# Shaping an antibody interface on ribosomal protein L17

The starting design was an antibody Fv lying across a mostly helical face of 50S ribosomal protein L17 from Candidatus Niyogibacteria. All structures and effects on binding described here were computed, not measured.

Target: MRHRKKGRKFGRVRKTRKAFLKSVLRSFVERGKIETTLARAKTVGSLAEKLVTKAKKGGLSKRREIMFWLTPSQTSKILEISQAFKNRRGGYTRITRTRRREHDKAEMAILEFVK

Starting design: VH: EVQLQESGPSLVKPSQTLSLTCSVTGDYEIFRTYSWIRKFPGNKLEYMGYISYSGNAKYHPSLKSRISITRDTSKNQYYLQLNSVTTEDTATYYCARFPPVYWGQGTSVTVSS VL: DIVLTQSPATLSVTPGDSVSLSCRASQSLEGFLHWYQQKSHESPRLLIKYVSELSSGIPSRFSGSGSGTDFTLSINSVETEDFGMYFCQQIIELISTFGGGTKLEIK

Predicted structure:
């Protein structure tokens, strides 16, 4: 009978997922547009929209919250991007489904900031 | 690479409006912000204001009553208007891309009778 | 307004000397400070981004350090092309401010 170990995998998986999400989010902020899996696009898109909202509110406290995710240069970028959305309340990103990736059949999408 | 070039008159009379143009090439970023910055005699730099991708402009408070920054996206040109100039507005005027910061060559403007 | 105070106003050195230029802010900048070089009749040139990140194409003899309100630009072994004006800029605000500059001149 096979017994599963508990607890240890959960903590490690959470750390790995957070580091990966930070990397994808940083790439998105730098380029303004990325192709990734649909699931990742939804997660990163939601995070990016929260950062734009914080950037619009401004102040040192919100800036520090943004810098948890982004480098200083990327923080300056999201602050710049937020100025373009001064008169918009949400919906700062768009997800467009593109194709299925052949080797694993993952549904792919383009995540981009709304122009 | 991003290139910026300022153009406009080198001499303006007091009480008139200073109008400058920044022509931009090679900037392919979506969310582009452009700034006007001037350097006075004596090497003091003043950040005058910026215009965002969406056309929203913000100005230094000391200039707010007499400055306007606008654009023509079809020409990729960015404009500075400074109303009611005095001799204290004599400076070299730069347009710049924020960030990374690329600077134009600068244009020298003298305000004199 | 965030005030940036640069010192000294003028620094006279011989090529080969190592120097440090100071920039002090009236409030914490959270690492949002740039350094520029400007030679006569030229546009400002970005040297250092975000306190310590060397800009592309800038020689490694330039370095930046500091935190909070106190920042330093260091030039290790000054070369003849290094003489000119040096400015710090705070970029924590989108309407930013510059320091008054330090003139680096040959002794």
């Amino acid at each position: 009978m096979r017994h599963r170990k508990k607890g240890r995998k959960f903590g490690r998986v959470r750390k790995t997922r957070k580091a990966f999400l930070k990397s994808v989010l940083r790439s998105f902020v730098e380029r303004g547009k990325i192709e990734t899996t649909l699931a990742r696009a939804k997660t990163v898109g939601s995070l990016a929209e929260k950062l734009v909202t914080k950037a619009k509110k401004g102040g040192l406290s919100k800036r520090r919250e943004i810098m948890f995710w982004l480098t200083p240069s990327q923080t300056s970028k999201i602050l710049e991007i937020s100025q373009a959305f001064k008169n918009r309340r949400g919906g700062y990103t768009r997800i467009t489904r593109t194709r299925r990736r052949e080797h694993d059949k993952a549904e792919m999408a383009i995540l981009e900031f709304v122009k | 690479e991003v290139q910026l070039q300022e153009s406009g008159p080198s001499l303006v009379k007091p009480s008139q409006t200073l109008s400058l143009t920044c022509s931009v090439t090679g900037d392919y970023e979506i969310f582009r912000t452009y700034s006007w910055i001037r350097k006075f005699p004596g090497n003091k730099l003043e950040y005058m204001g910026y215009i965002s991708y969406s056309g929203n402009a913000k100005y230094h408070p000391s200039l707010k009553s007499r400055i306007s920054i606008t654009r023509d996206t079809s020409k990729n040109q960015y404009y500075l208007q400074l109303n009611s100039v005095t001799t204290e507005d004599t400076a070299t005027y730069y347009c710049a891309r924020f960030p990374p910061v690329y600077w134009g060559q600068g244009t020298s403007v003298t305000v004199s009778s | 307004d965030i005030v940036l105070t640069q010192s000294p106003a003028t620094l006279s050195v011989t090529p080969g000397d190592s120097v440090s230029l100071s920039c002090r802010a009236s409030q914490s900048l959270e690492g949002f400070l740039h350094w520029y070089q400007q030679k006569s009749h030229e546009s400002p040139r970005l040297l250092i981004k975000y306190v310590s990140e060397l800009s592309s194409g800038i020689p490694s003899r330039f370095s930046g350090s500091g935190s909070g309100t106190d920042f330093t630009l260091s030039i290790n072994s000054v070369e003849t092309e290094d003489f000119g004006m040096y400015f710090c800029q705070q970029i924590i605000e989108l309407i930013s401010t510059f320091g008054g500059g330090t003139k680096l001149e040959i002794k």

Binder residues carry the prefix H: (heavy chain) or L: (light chain), and target residues carry none. Numbering is sequential along each chain and follows no antibody scheme.

The heavy chain covered the helix bearing Lys77, Glu80, Gln83 and Ala84, and reached toward Phe113 and the terminal Lys115. The light chain lay mainly over Leu60, Arg63, Arg64, Met67 and Pro72. Each step was compared with the working design, the best one found up to that point.

## The helix around Glu80 and Ala84

The first step, H:S54G, removed the side chain of a CDR-H2 serine that rested against Ala84. Predicted binding moved neither up nor down, and the starting design was retained. Glycine only grazed Ala84, suggesting that the serine's contact contributed little.

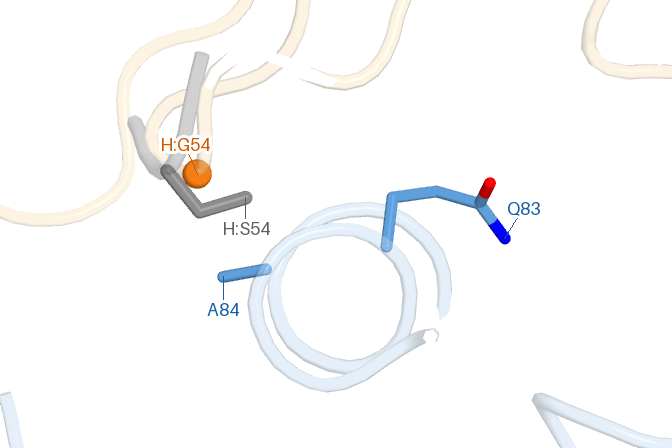
H:S54G near target Gln83 and Ala84, with the old side chain gray, the new one orange and target residues blue. Throughout, dashed lines are the polar contacts of just the one model drawn; the text follows the consensus of the predictions, so the two can differ.

H:F31G removed a CDR-H1 ring that nestled among Ile81, Ala84, Phe85 and Phe113. The computed verdict was strongly detrimental. The variant could not be placed on the target with confidence, probably because glycine left this hydrophobic patch without a partner.

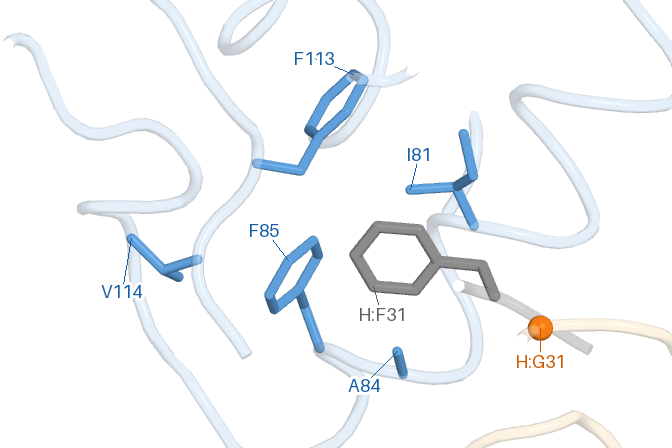
H:F31G with target Ile81, Ala84, Phe85, Phe113 and Val114.

In CDR-H3, H:F98I replaced a phenylalanine that leaned on Glu80. The variant was predicted to bind more weakly than the working design. Isoleucine scarcely reached Glu80, and its shorter, branched shape may have filled the space less well than a flat ring.

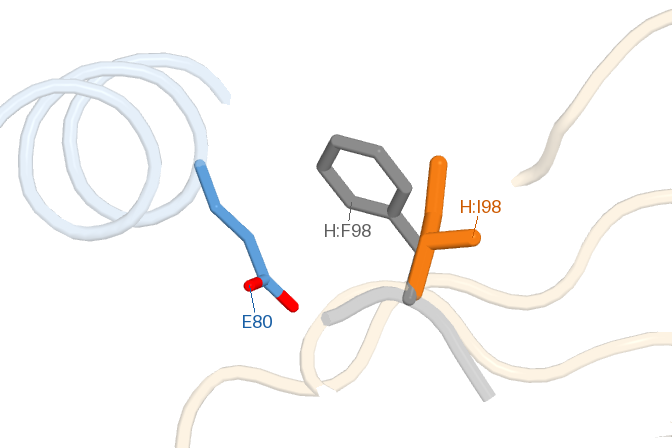
H:F98I beside target Glu80.

H:S52Q lengthened a CDR-H2 residue that sat against Gln83. In the model, binding fell sharply. No reliable bound arrangement emerged, so crowding against the helix is only a plausible explanation.

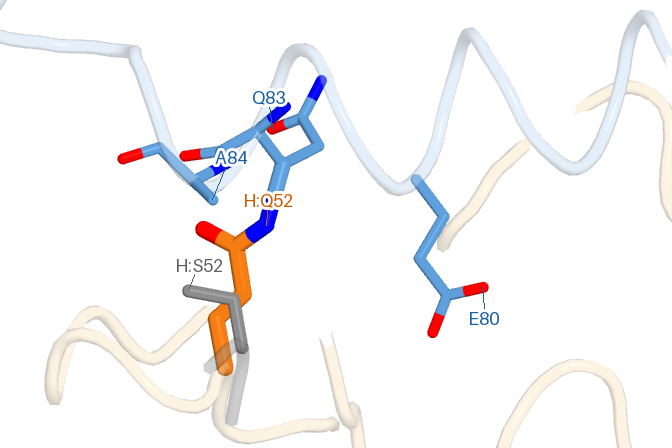
H:S52Q with target Glu80, Gln83 and Ala84.

H:S54I put a larger, hydrophobic residue in place of the serine touching Ala84. The prediction judged it detrimental. Isoleucine still met Ala84, but nearby H:Asn56 lost both its hydrogen bond to the Gln83 backbone and its contact with Lys86. The added bulk may have displaced the loop.

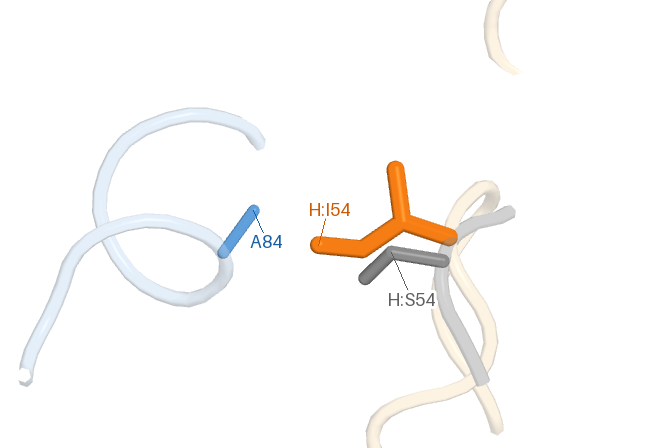
H:S54I near target Ala84, with the old binder laid onto the new pose.

L:L94R introduced a positive charge where a CDR-L3 leucine lay against Gln83. Modelled binding was weaker than in the working design. Arginine kept that contact and formed a salt bridge with Glu80, but H:Thr33 no longer pressed against Glu80, H:Tyr50 lost its hydrogen bond to Gln83, and H:Ser54 left Ala84. The new ion pair apparently did not repay the disturbance to its neighbours.

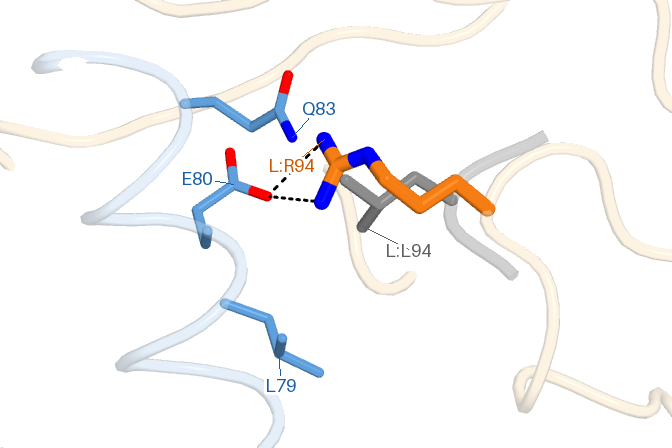
L:L94R with target Leu79, Glu80 and Gln83.

H:T33Y replaced a CDR-H1 threonine that touched Glu80 and hydrogen-bonded to it through both side chain and backbone. Predicted binding dropped steeply, and the model found no convincing placement. Although tyrosine also has a hydroxyl, it holds it at the end of a ring that was probably too large for so close an approach.

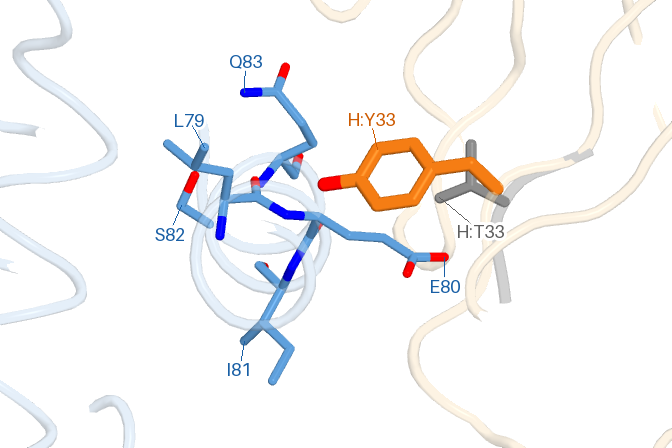
H:T33Y with target Leu79 through Gln83, the variant laid onto the earlier design's pose.

## The edges at Leu60 and Lys115

L:E30L changed a CDR-L1 glutamate that touched Leu60 and formed a salt bridge with Arg64. The computed verdict was beneficial, and this variant became the working design. Leucine lay against Leu60, Arg63 and Arg64, while H:Asn56 lost its distant contact with Lys86. Arginine has a hydrocarbon stem beneath its charged tip, and covering these stems along with Leu60 was probably worth more than the salt bridge.

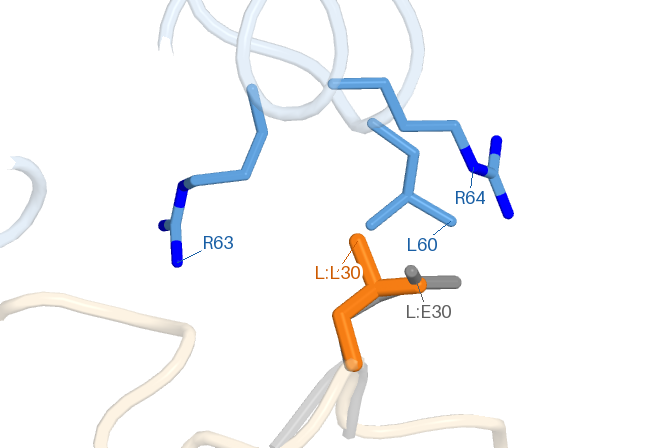
L:E30L with target Leu60, Arg63 and Arg64.

H:I30A shortened a CDR-H1 isoleucine that rested on Lys115. The variant was predicted to bind about as well as the working design and was not adopted. Alanine made only glancing contact with Lys115, so hydrophobic bulk seemed to matter little here.

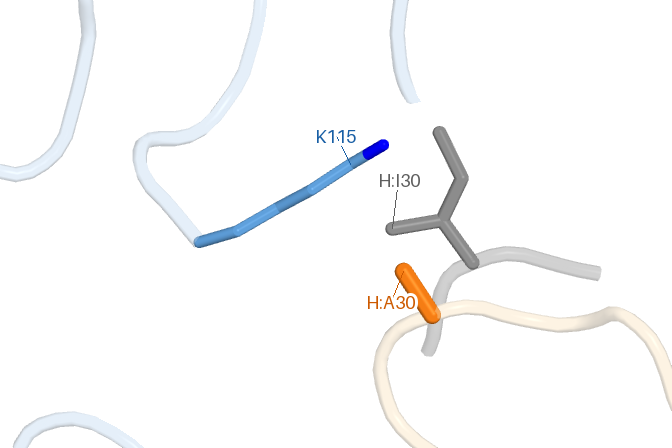
H:I30A beside target Lys115.

The next step combined H:R32K, at an arginine that just brushed Glu80, with H:S54Q, at the serine on Ala84. Modelled binding moved far downward. Lysine remained marginal to Glu80, and glutamine kept the Ala84 contact while adding a hydrogen bond to the Lys115 backbone. However, H:Arg97 lost its salt bridge with Glu80. That loss may have contributed, but neither substitution could be blamed individually.

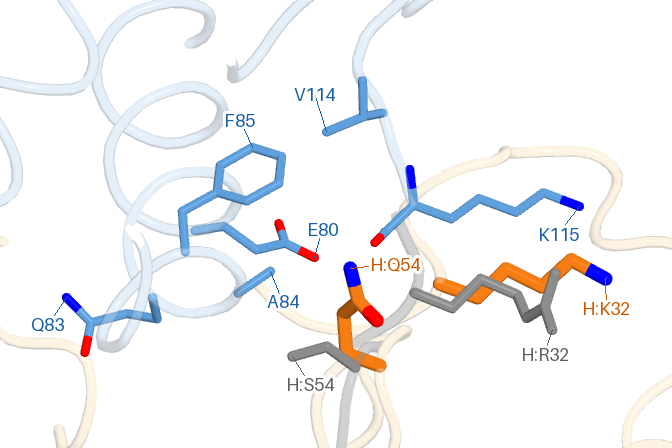
H:S54Q and H:R32K with target Glu80, Gln83, Ala84, Phe85, Val114 and Lys115.

H:I30D, at the isoleucine on Lys115, was then paired with L:I92F, at a CDR-L3 isoleucine that touched Leu60 and hydrogen-bonded through its backbone to Arg63. The pair was predicted to be beneficial, and both entered the working design. Aspartate stayed against Lys115 and added a salt bridge. Phenylalanine preserved the backbone bond and spread across Arg63 as well as Leu60. Either the charge pairing or the broader packing could explain the gain, and the step did not separate them.

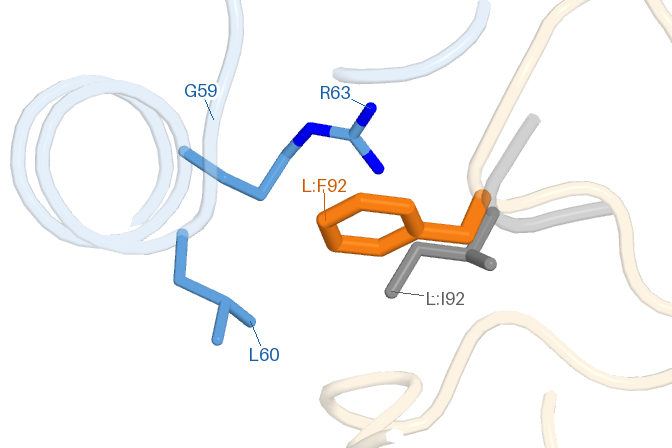
L:I92F with target Gly59, Leu60 and Arg63.

## The surface around Phe85 and Phe113

H:S54T added a methyl group to the serine beside Ala84. Computed binding was stronger, and the substitution was carried forward. The pose shifted, with threonine now lying against Phe85 and Lys115, and H:Phe31 gaining contacts with target Glu30, Arg31 and Gly32. H:Glu29 gave up its salt bridge with Lys77 but also escaped the like charge of Glu80, and H:Asp30 no longer packed against Lys115, though their salt bridge remained. Since glycine had been neutral and isoleucine detrimental, a modest increase in size with the hydroxyl retained may have favored this new seating.

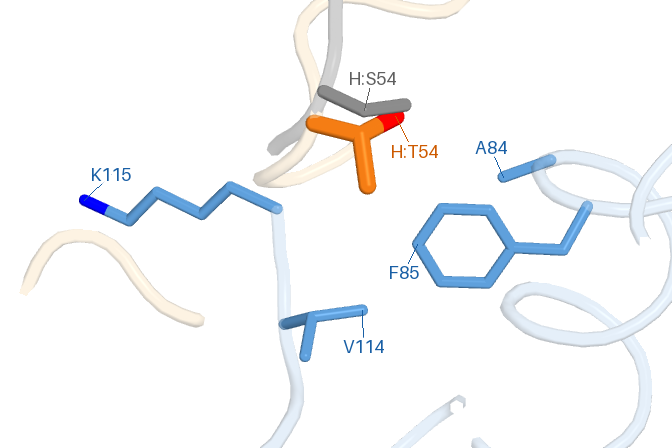
H:S54T with target Ala84, Phe85, Val114 and Lys115, the old binder laid onto the new pose.

H:F31D and L:F92L were tried together. The heavy-chain ring had touched target Glu30 through Gly32, Lys77, Ile81 and Phe113, with a backbone hydrogen bond to Lys77, while the light-chain ring had covered Leu60 and Arg63. Predicted binding declined. Leucine preserved the light-chain contacts, but aspartate offered only a salt bridge with Lys77. H:Arg32 came near the like charge of Lys77, and the CDR-H2 contacts rearranged. Loss of the heavy-chain ring was the likelier cause, in keeping with H:F31G, although the pairing left this unproven.

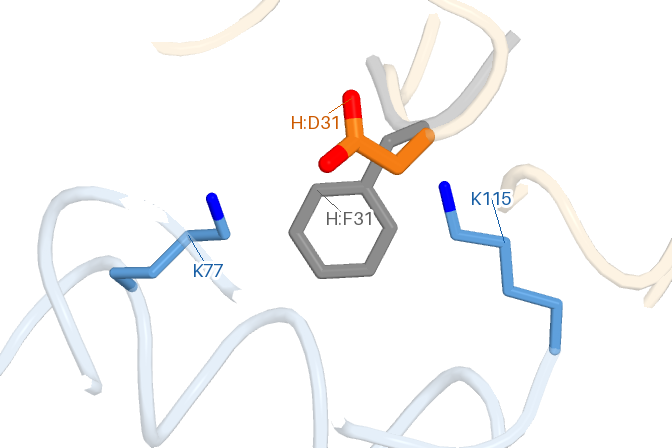
H:F31D with target Lys77 and Lys115, the old binder laid onto the new pose.

## The region around Arg63 and the CDR-H3 loop

L:L30T placed a smaller, polar residue where leucine now covered Leu60 and Arg63. The model rated it highly detrimental. Threonine reached only Leu60. Across the interface, H:Phe31 lost target Glu30 and Arg31, and H:Ser52 lost Glu80, with new contacts elsewhere evidently failing to compensate. Threonine probably lacked the reach to engage the arginines either by packing, as leucine did, or by charge, as glutamate had.

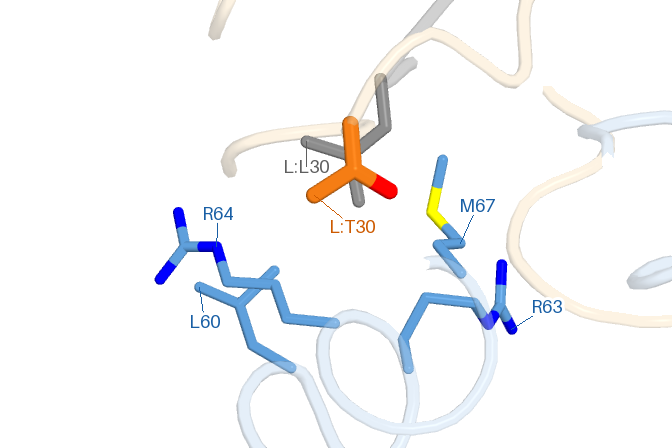
L:L30T with target Leu60, Arg63, Arg64 and Met67.

H:F98G removed the CDR-H3 ring, which in the shifted pose had no consistent contact with the target. The variant was predicted to bind more weakly than the working design. Glycine made no steady contact either, yet H:Asp30 lost its salt bridge with Lys115, H:Tyr53 its hydrogen bond to the Val114 backbone, and H:Thr54 its contact with Phe85. Together with H:F98I, this suggested that the ring helped support the binder's own shape.

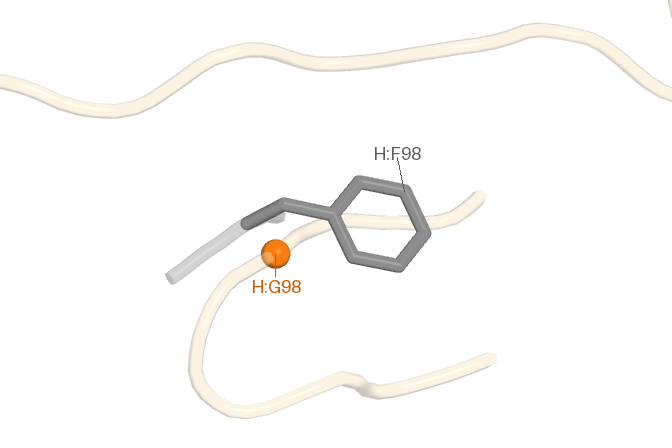
H:F98G, with no target residue close enough to be drawn.

L:F32Y added a hydroxyl to a CDR-L1 ring lying on Met67, Pro72 and Thr75. Modelled binding was essentially unchanged, and phenylalanine was kept. Tyrosine exchanged Thr75 for Arg63 and hydrogen-bonded to the Pro72 backbone. The new bond may merely have offset the cost of taking the hydroxyl out of water.

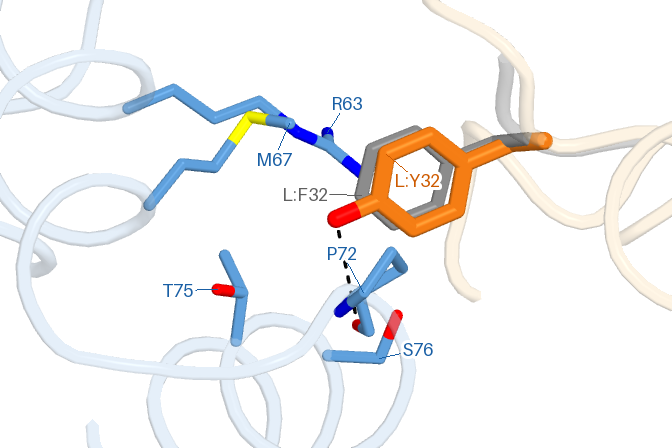
L:F32Y with target Arg63, Met67, Pro72, Thr75 and Ser76.

## What the target asks of a binder

The best design carried H:I30D, H:S54T, L:E30L and L:I92F. It was predicted to bind far better than the starting design, with a confidently modelled interface.

Final design: VH: EVQLQESGPSLVKPSQTLSLTCSVTGDYEDFRTYSWIRKFPGNKLEYMGYISYTGNAKYHPSLKSRISITRDTSKNQYYLQLNSVTTEDTATYYCARFPPVYWGQGTSVTVSS VL: DIVLTQSPATLSVTPGDSVSLSCRASQSLLGFLHWYQQKSHESPRLLIKYVSELSSGIPSRFSGSGSGTDFTLSINSVETEDFGMYFCQQIFELISTFGGGTKLEIK

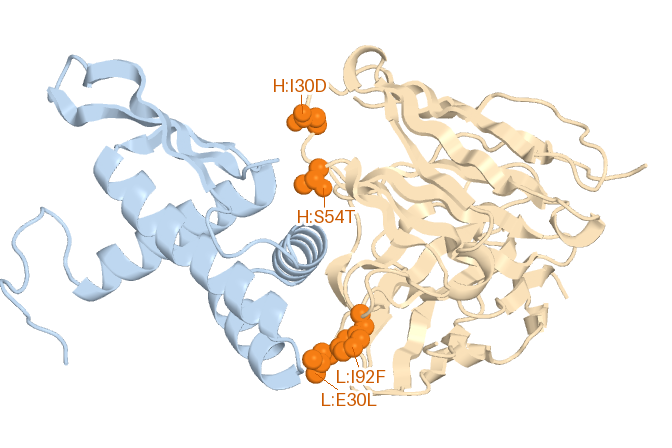
The whole final complex, with the target pale blue, the binder pale orange and side chains that differ from the start shown as orange spheres.

The predictions favored hydrophobic cover at two separate patches. Near Ile81 and Phe113, they favored a large ring at H:31. Over Leu60 and Arg63, they favored leucine at L:30, accompanied by phenylalanine at L:92, while either phenylalanine or tyrosine served at L:32 beside Met67 and Pro72.

Between those patches, the helix bearing Glu80 was best met by small polar residues, threonine at H:33 and serine at H:52, with leucine preferred to arginine at L:94. At the Lys115 edge, threonine suited H:54. Aspartate at H:30 complemented the lysine, though its benefit was seen only together with L:I92F. Phenylalanine at H:98 was worth keeping even without direct contact.

The predictions argued against bulky residues at H:33, H:52 and H:54, against removing the rings at H:31 and H:98, and against a short polar residue at L:30. They also discouraged adding a salt bridge or hydrogen bond at the expense of existing contacts.